# Nanobody design against a RelE/StbE toxin

The site on this toxin mixes two kinds of chemistry. Greasy side chains from its strands and helices offer surface to bury, but they sit among arginine, glutamate and exposed backbone groups that need water or a polar partner. A binder has to cover the former without stranding the latter.

The target is a type II toxin-antitoxin mRNA interferase of the RelE/StbE family from Cysteiniphilum, possibly a single domain of it. Every structure and outcome here is a prediction, and none rests on a binding measurement.

Target sequence: MRYIIELTPSVQKQIKVLPKQVVLKLRTWVMQVESLGMRRVMQIKGYHDEPLQGNRKGQRSIRLNKAYRAFYRKLPNGEVEVIEVFEINKHKY

Starting nanobody: DVQLVESGGGLVQPGGSLRLSCAASESIASFDYVAWYRQGPGEQRELVAVIDSDGSTSYADSVKGRFTISRDNAKNMVYLLMSNLRPEDTAVYYCNRGAFGPWGQGTQVTVSS

The predicted pose of the binder on its target:
Amino acid sequence: MRYIIELTPSVQKQIKVLPKQVVLKLRTWVMQVESLGMRRVMQIKGYHDEPLQGNRKGQRSIRLNKAYRAFYRKLPNGEVEVIEVFEINKHKY
Amino acid sequence: DVQLVESGGGLVQPGGSLRLSCAASESIASFDYVAWYRQGPGEQRELVAVIDSDGSTSYADSVKGRFTISRDNAKNMVYLLMSNLRPEDTAVYYCNRGAFGPWGQGTQVTVSS
Repeated sequence: MRYIIELTPSVQKQIKVLPKQVVLKLRTWVMQVESLGMRRVMQIKGYHDEPLQGNRKGQRSIRLNKAYRAFYRKLPNGEVEVIEVFEINKHKY
Repeated sequence: DVQLVESGGGLVQPGGSLRLSCAASESIASFDYVAWYRQGPGEQRELVAVIDSDGSTSYADSVKGRFTISRDNAKNMVYLLMSNLRPEDTAVYYCNRGAFGPWGQGTQVTVSS
């Protein structure tokens, strides 16, 4: 199964202003998903990959660091599993 | 930075064919993959085809059987052969090798009678 990550325009804008360490973590996760596949990467405890509930059912989140989470979903495509990262949130301290 | 430049777009009638080219500024042999995307008017960018370093290919359902992605490492090129074109294939087509860009200007394909 081939995985390709896509970033929404809003996430692409966020990356320009996010801390470099947060962006690096996202880049690492993207590379790992595209090379190892989602099933393998979901088992990496440091990402704390969790499904969302309620009206966000079908979406998932990962932890980029103590302050930031990225949110993603699968898009129908075909022979490619397209994973769209559509939101990055900062927790207030 | 690696530059990927799209070309070969144009105006074509329904049922026609076009071959798009993706020229890389560095050797494509070192890329894990190259993919073609398209973005129609008012649409989000859609992945249409992928070719891996080992030559394996994958296609979106919307183009499977009609489009063929290929690569020529000696010429440092990736191609998208589009056949049996339809009006819904009208879009700007981009090639890229990663989620973070940078994205090129793309090449316009217009399918109209």

Numbering is sequential along each chain, with no antibody scheme applied. All mutations are in the nanobody, and each mutant is built on and compared with the current lead.

In the starting model, CDR2 meets the toxin's strand residues Arg2 and Ile4 and its loop residue Glu79. Framework Leu47 lies against toxin Ile4, Val80 and Val82. In CDR3, Ala99 touches toxin Ile5 and Leu7, while Phe100 nestles among Leu7 and the helical residues Ile15, Leu26, Arg27 and Val30.

## CDR2 and the toxin's charged residues

S58N+Y59R is predicted to be severely damaging. In the starting nanobody, Ser58 rests against toxin Glu79 and the backbone of Tyr59 hydrogen-bonds to it. An arginine might seem to suit that acid, but the mutant has no reliable binding mode to examine.

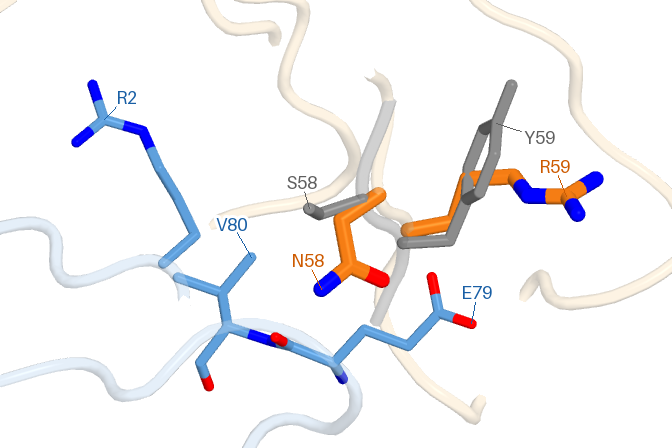
S58N+Y59R is laid onto the earlier pose near toxin Arg2, Glu79 and Val80, with old side chains gray, new ones orange and target residues blue. Each close-up shows one of several predicted models, with close polar atoms joined by dashes; the text counts only contacts that most of the models share.

With D52W+S58D, predicted binding is improved, and this mutant becomes the current lead. Asp52 formed a salt bridge with toxin Arg2, whereas Trp52 lies against both Arg2 and Ile4, as suits a broad aromatic ring. The nanobody's Asp54 takes over the salt bridge and Ser56 hydrogen-bonds to Arg2, though Tyr33 loses toxin Glu34. Asp58 gains contact with toxin Val80 but brings a negative charge close to Glu79, so the tryptophan seems the likelier source of the gain.

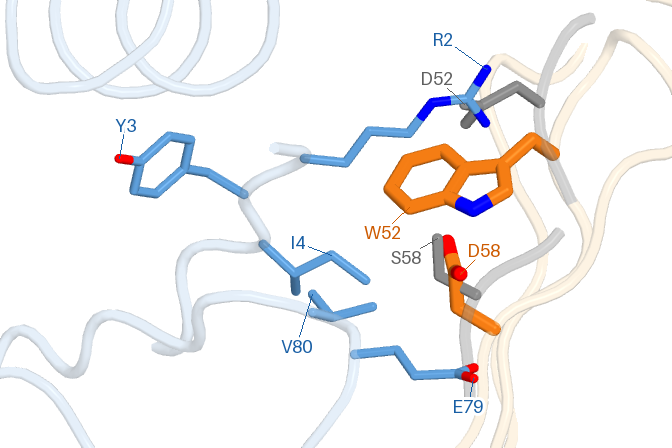
D52W+S58D is shown with toxin Arg2, Ile4, Glu79 and Val80.

## The hydrophobic patch and the strands beside it

A99L+F100V has a strongly negative predicted effect. It enlarges the CDR3 alanine beside toxin Ile5 and Leu7 and shrinks the ring that reaches the helices. No dependable complex emerges, so crowding and lost hydrophobic contact are both possible causes.

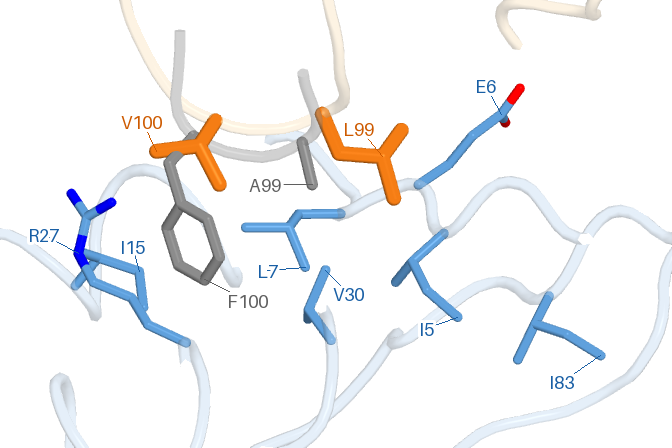
A99L+F100V is placed on the earlier pose beside toxin Ile5, Leu7, Ile15, Arg27 and Val30.

Predicted affinity is far lower for Y59F+F100N. The model cannot place this mutant with confidence. Phe59 keeps the backbone that bonded to toxin Glu79, so suspicion falls more on Asn100, a polar amide offered to a largely hydrocarbon patch.

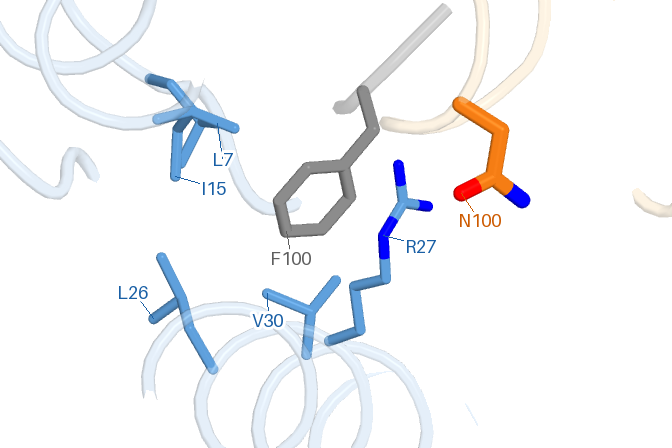
F100N is overlaid on the earlier pose among toxin Leu7, Ile15, Leu26, Arg27 and Val30.

For V50L+S56T, predicted binding is sharply reduced. Leu50 still touches toxin Ile4, and Thr56 keeps the serine's hydrogen bond to Arg2. Framework Leu47 loses toxin Val80, perhaps because of the added bulk nearby, but the contacts hardly explain so large a drop.

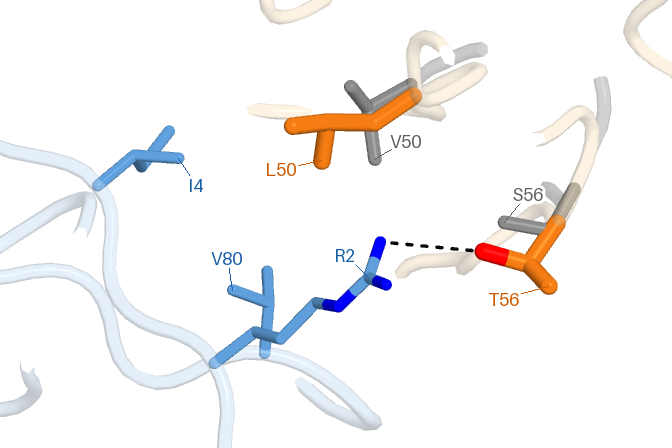
V50L+S56T is shown beside toxin Arg2, Ile4 and Val80.

Y59F+F100L gives a much lower predicted affinity. Phe59 retains the backbone bonds to toxin Glu79, and Leu100 reaches the same residues as the phenylalanine. The nanobody's Ala99 loses toxin Ile5, while Tyr33 regains Glu34. Leucine may fill the patch less completely than a flat ring, although the missing hydroxyl at position 59 could also contribute.

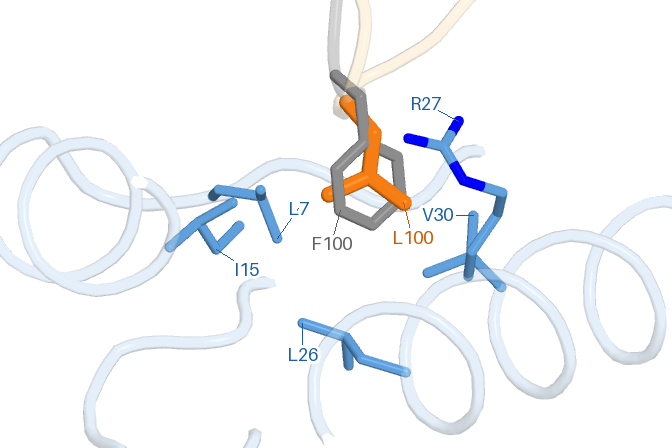
F100L is shown among toxin Leu7, Ile15, Leu26, Arg27 and Val30.

The predicted effect of Y33H+W52G is strongly negative. Tyr33 in CDR1 and Trp52 in CDR2 both cover toxin Ile4, and this pair shrinks one ring and removes the other. Loss of that cover is a plausible cause, but the model finds no trustworthy arrangement to confirm it.

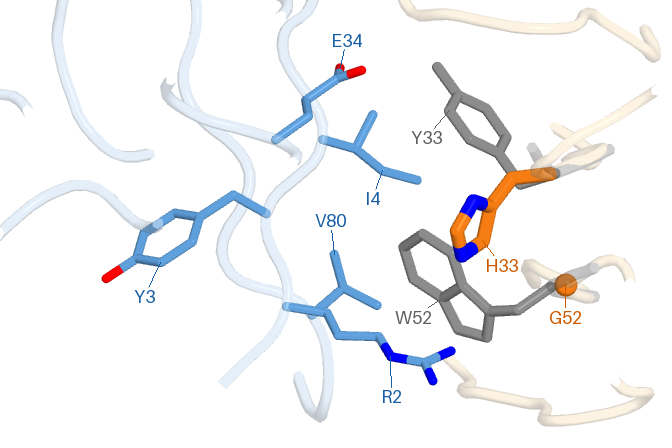
Y33H+W52G is laid onto the earlier pose near toxin Arg2, Ile4, Glu34 and Val80.

## CDR2 between Arg2 and the Glu79 loop

D58R+G101A is predicted to be advantageous and becomes the current lead. Arg58 keeps the aspartate's contacts with toxin Glu79 and Val80 while removing the pairing of like charges. No salt bridge appears, so relief of repulsion is a reasonable inference. Position 101 makes no steady contact before or after, though alanine could stiffen CDR3. Elsewhere, framework Ala60 replaces Leu47 against the side of toxin Asn77, and the nanobody's Asp32 comes near the similarly charged toxin Glu34.

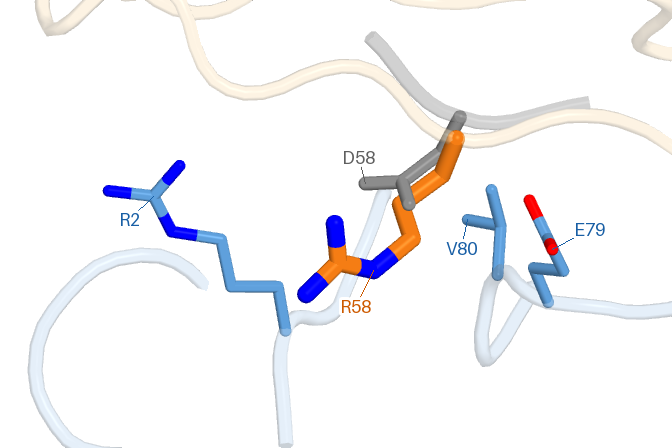
D58R is shown with toxin Arg2, Glu79 and Val80.

W52E+T57Q lowers predicted affinity. Glu52 forms a salt bridge with toxin Arg2 but gives up the tryptophan's contact with Ile4, and Asp54 loses its own bridge. Position 57 only grazes toxin Glu79 in either form. The nanobody shifts, gaining CDR3 backbone bonds to toxin Gln12 while Leu47 loses Ile4 and its bond to Asn77. The acid seems to replace an existing ion pair at the cost of hydrophobic cover.

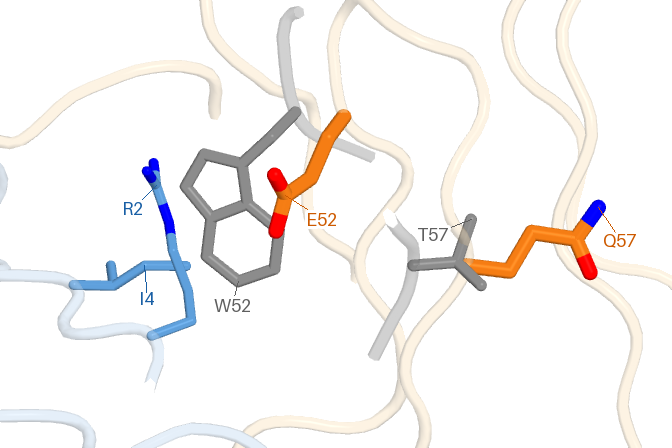
W52E+T57Q is shown near toxin Arg2 and Ile4.

T57I+R58K is predicted to be tolerated, with essentially no change, and the current lead stays. Ile57 remains at the fringe of toxin Glu79, and Lys58 touches Glu79 and Val80 as arginine does. Either long, basic side chain appears to suit this spot.

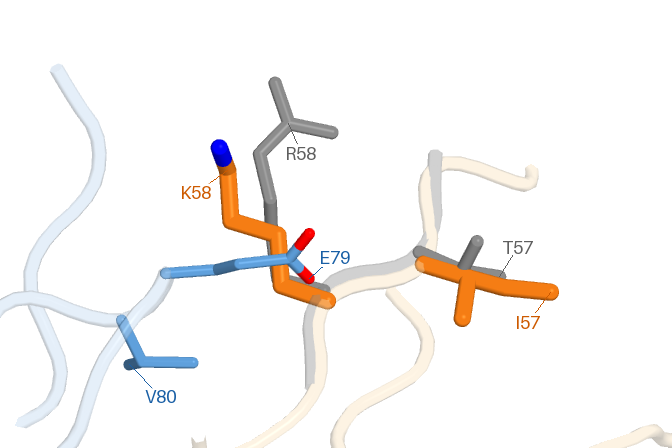
T57I+R58K is shown beside toxin Glu79 and Val80.

Predicted binding is about unchanged by T57A+Y59H, which is not carried forward. Ala57 loses the threonine's marginal contact with toxin Glu79. His59 keeps a backbone hydrogen bond to that residue but not the backbone-to-backbone pairing. The nanobody's Val50 gains toxin Val80 as Ala60 loses Asn77. Tyrosine itself therefore seems dispensable at position 59.

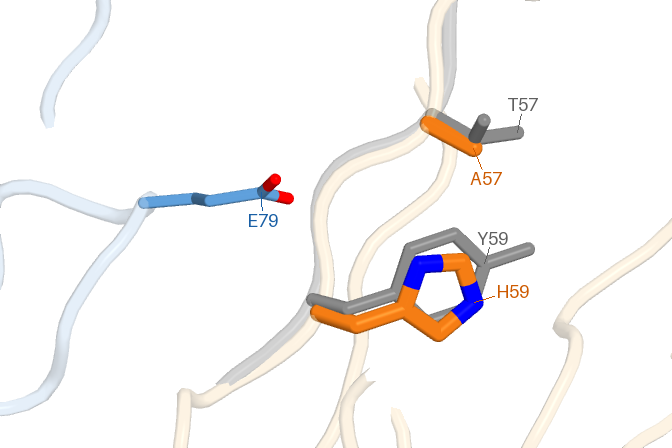
T57A+Y59H is shown next to toxin Glu79.

A29L+W52D is predicted to be highly damaging. Position 29 in CDR1 has no steady toxin contact as either residue. Asp52 pairs with toxin Arg2 but leaves Ile4, while Asp54 loses its salt bridge and framework Ala60 and Asp61 lose their hold on toxin Asn77. New contacts, including a bond from Arg58 to the backbone of toxin Arg2, apparently do not compensate.

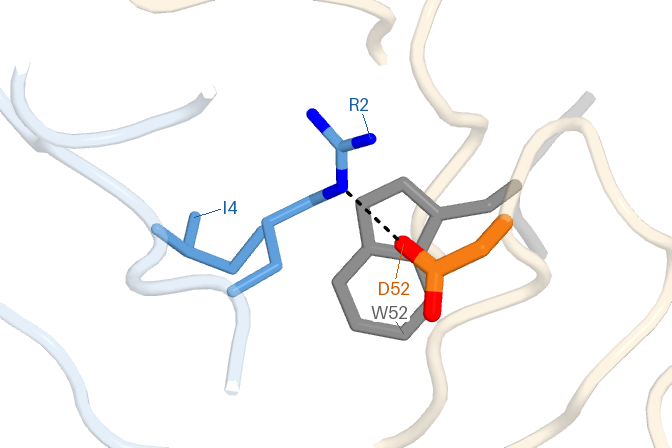
W52D is shown with toxin Arg2 and Ile4.

W52D+R58A greatly reduces predicted binding. Asp52 again takes toxin Arg2 from Asp54 and fails to reach Ile4. Ala58 still touches toxin Glu79 but is too short for Val80. Both mutations remove buried surface, and their shares of the loss cannot be separated.

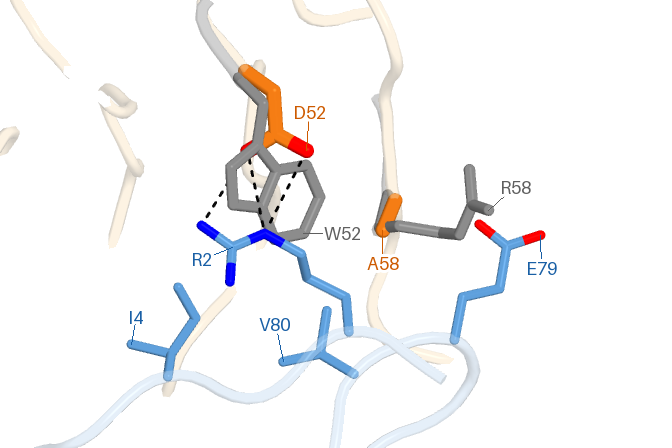
W52D+R58A is shown with toxin Arg2, Ile4, Glu79 and Val80.

## CDR3 and its partners in CDR2

Y59L+F100G makes predicted affinity far lower. The nanobody adopts a different pose, in which Leu59 has lost toxin Glu79 and Gly100 merely brushes Arg2, away from the hydrophobic patch. Glycine has no side chain to fill that patch, which may be why the original orientation is lost.

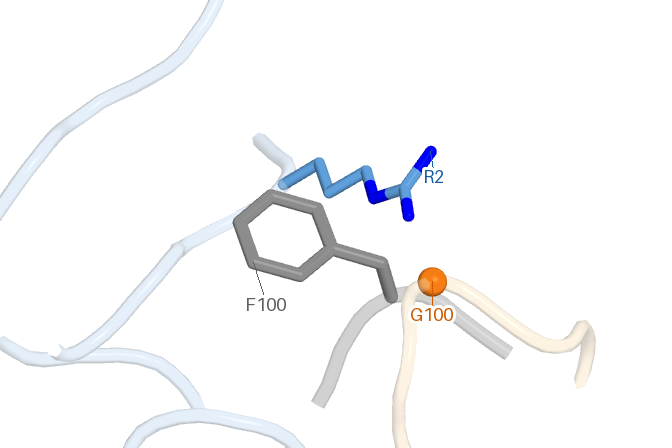
F100G is shown near toxin Arg2, with the old binder laid onto the new pose.

The predicted effect of Y59L+F100D is heavily negative. No credible pose remains. Although toxin Arg27 borders the site of Phe100, an aspartate there would mostly face hydrocarbon, where shedding water is costly. The contribution of Leu59, at the position that bonded to toxin Glu79, is unresolved.

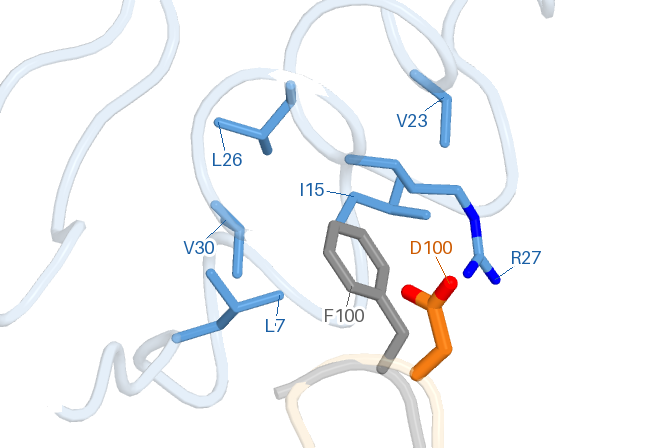
F100D is placed on the earlier pose among toxin Leu7, Ile15, Val23, Leu26, Arg27 and Val30.

With D54E+F100N, predicted binding is much reduced. The model cannot settle on a complex. Glu54 keeps the charge that paired with toxin Arg2, so Asn100 in the greasy patch is the likelier cause, particularly as it has the same outcome alongside Y59F.

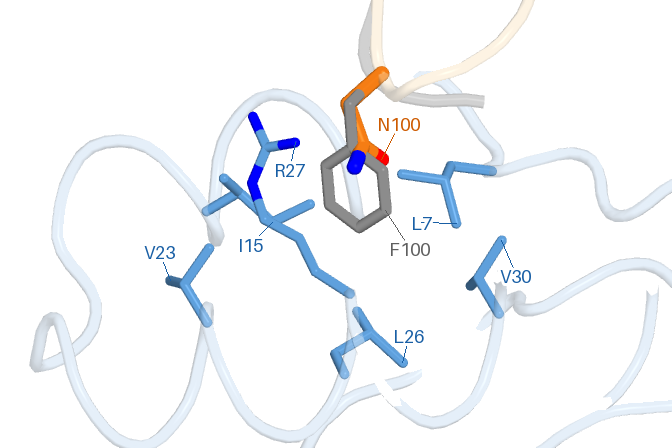
F100N is overlaid on the earlier pose beside toxin Leu7, Ile15, Val23, Leu26, Arg27 and Val30.

V50A+A99V leaves predicted affinity about the same and does not displace the current lead. Ala50 keeps only a faint contact with toxin Ile4. Val99 trades toxin Ile5 for Glu6 and Val30 and keeps Leu7, which Phe100 now loses. The nanobody's Tyr33 regains toxin Glu34 and Asp32 moves away from it, but Arg58 nears the positive toxin Arg2. These gains and losses may cancel.

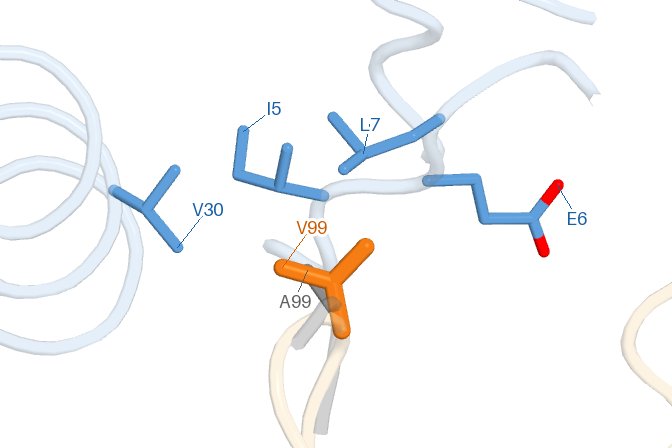
A99V is shown with toxin Ile5, Glu6, Leu7 and Val30.

## The assembled interface

The best design overall is the D58R+G101A mutant, which differs from the start by D52W+S58R+G101A. Its predicted binding is far better than the starting nanobody's, and its interface is modelled with confidence.

Final nanobody: DVQLVESGGGLVQPGGSLRLSCAASESIASFDYVAWYRQGPGEQRELVAVIWSDGSTRYADSVKGRFTISRDNAKNMVYLLMSNLRPEDTAVYYCNRGAFAPWGQGTQVTVSS

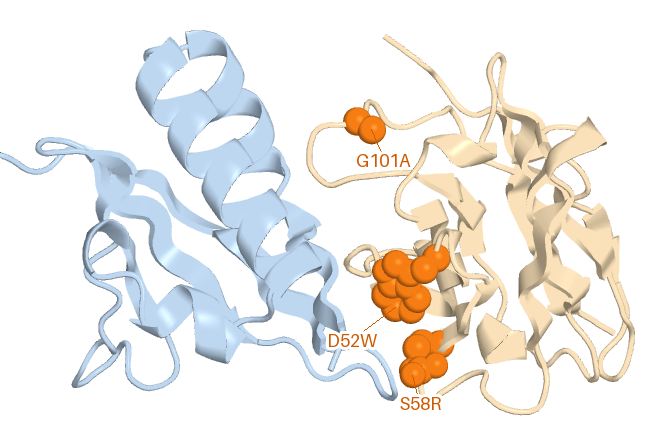
The final complex shows the target in pale blue and the binder in pale orange, with side chains that differ from the start as orange spheres.

## What this target wants

The predictions favor phenylalanine at binder position 100, against toxin Leu7, Ile15, Leu26, Arg27 and Val30. Every replacement fares far worse, even leucine, though each comes with a second mutation. At position 52 they favor tryptophan spanning toxin Arg2 and Ile4, with Asp54 supplying the salt bridge. At position 58 they favor arginine or lysine against toxin Glu79 and Val80.

The preferred models also keep Tyr33 and Leu47 on toxin Ile4, Tyr37 on Glu6, and the backbone of binder residues 59 and 61 bonded to the toxin's Asn77–Glu79 loop, with Lys64 pairing with Glu79. Position 57 is permissive, histidine is tolerated at 59, and small hydrophobic residues suit 50 and 99.

The predictions argue against small, polar or charged residues at 100, against trading Trp52 for an acid, and against an acid at 58 when a basic residue can go there. Leucine at 50 or 99 also calls for caution, since each appears only in a mutant with much lower predicted affinity.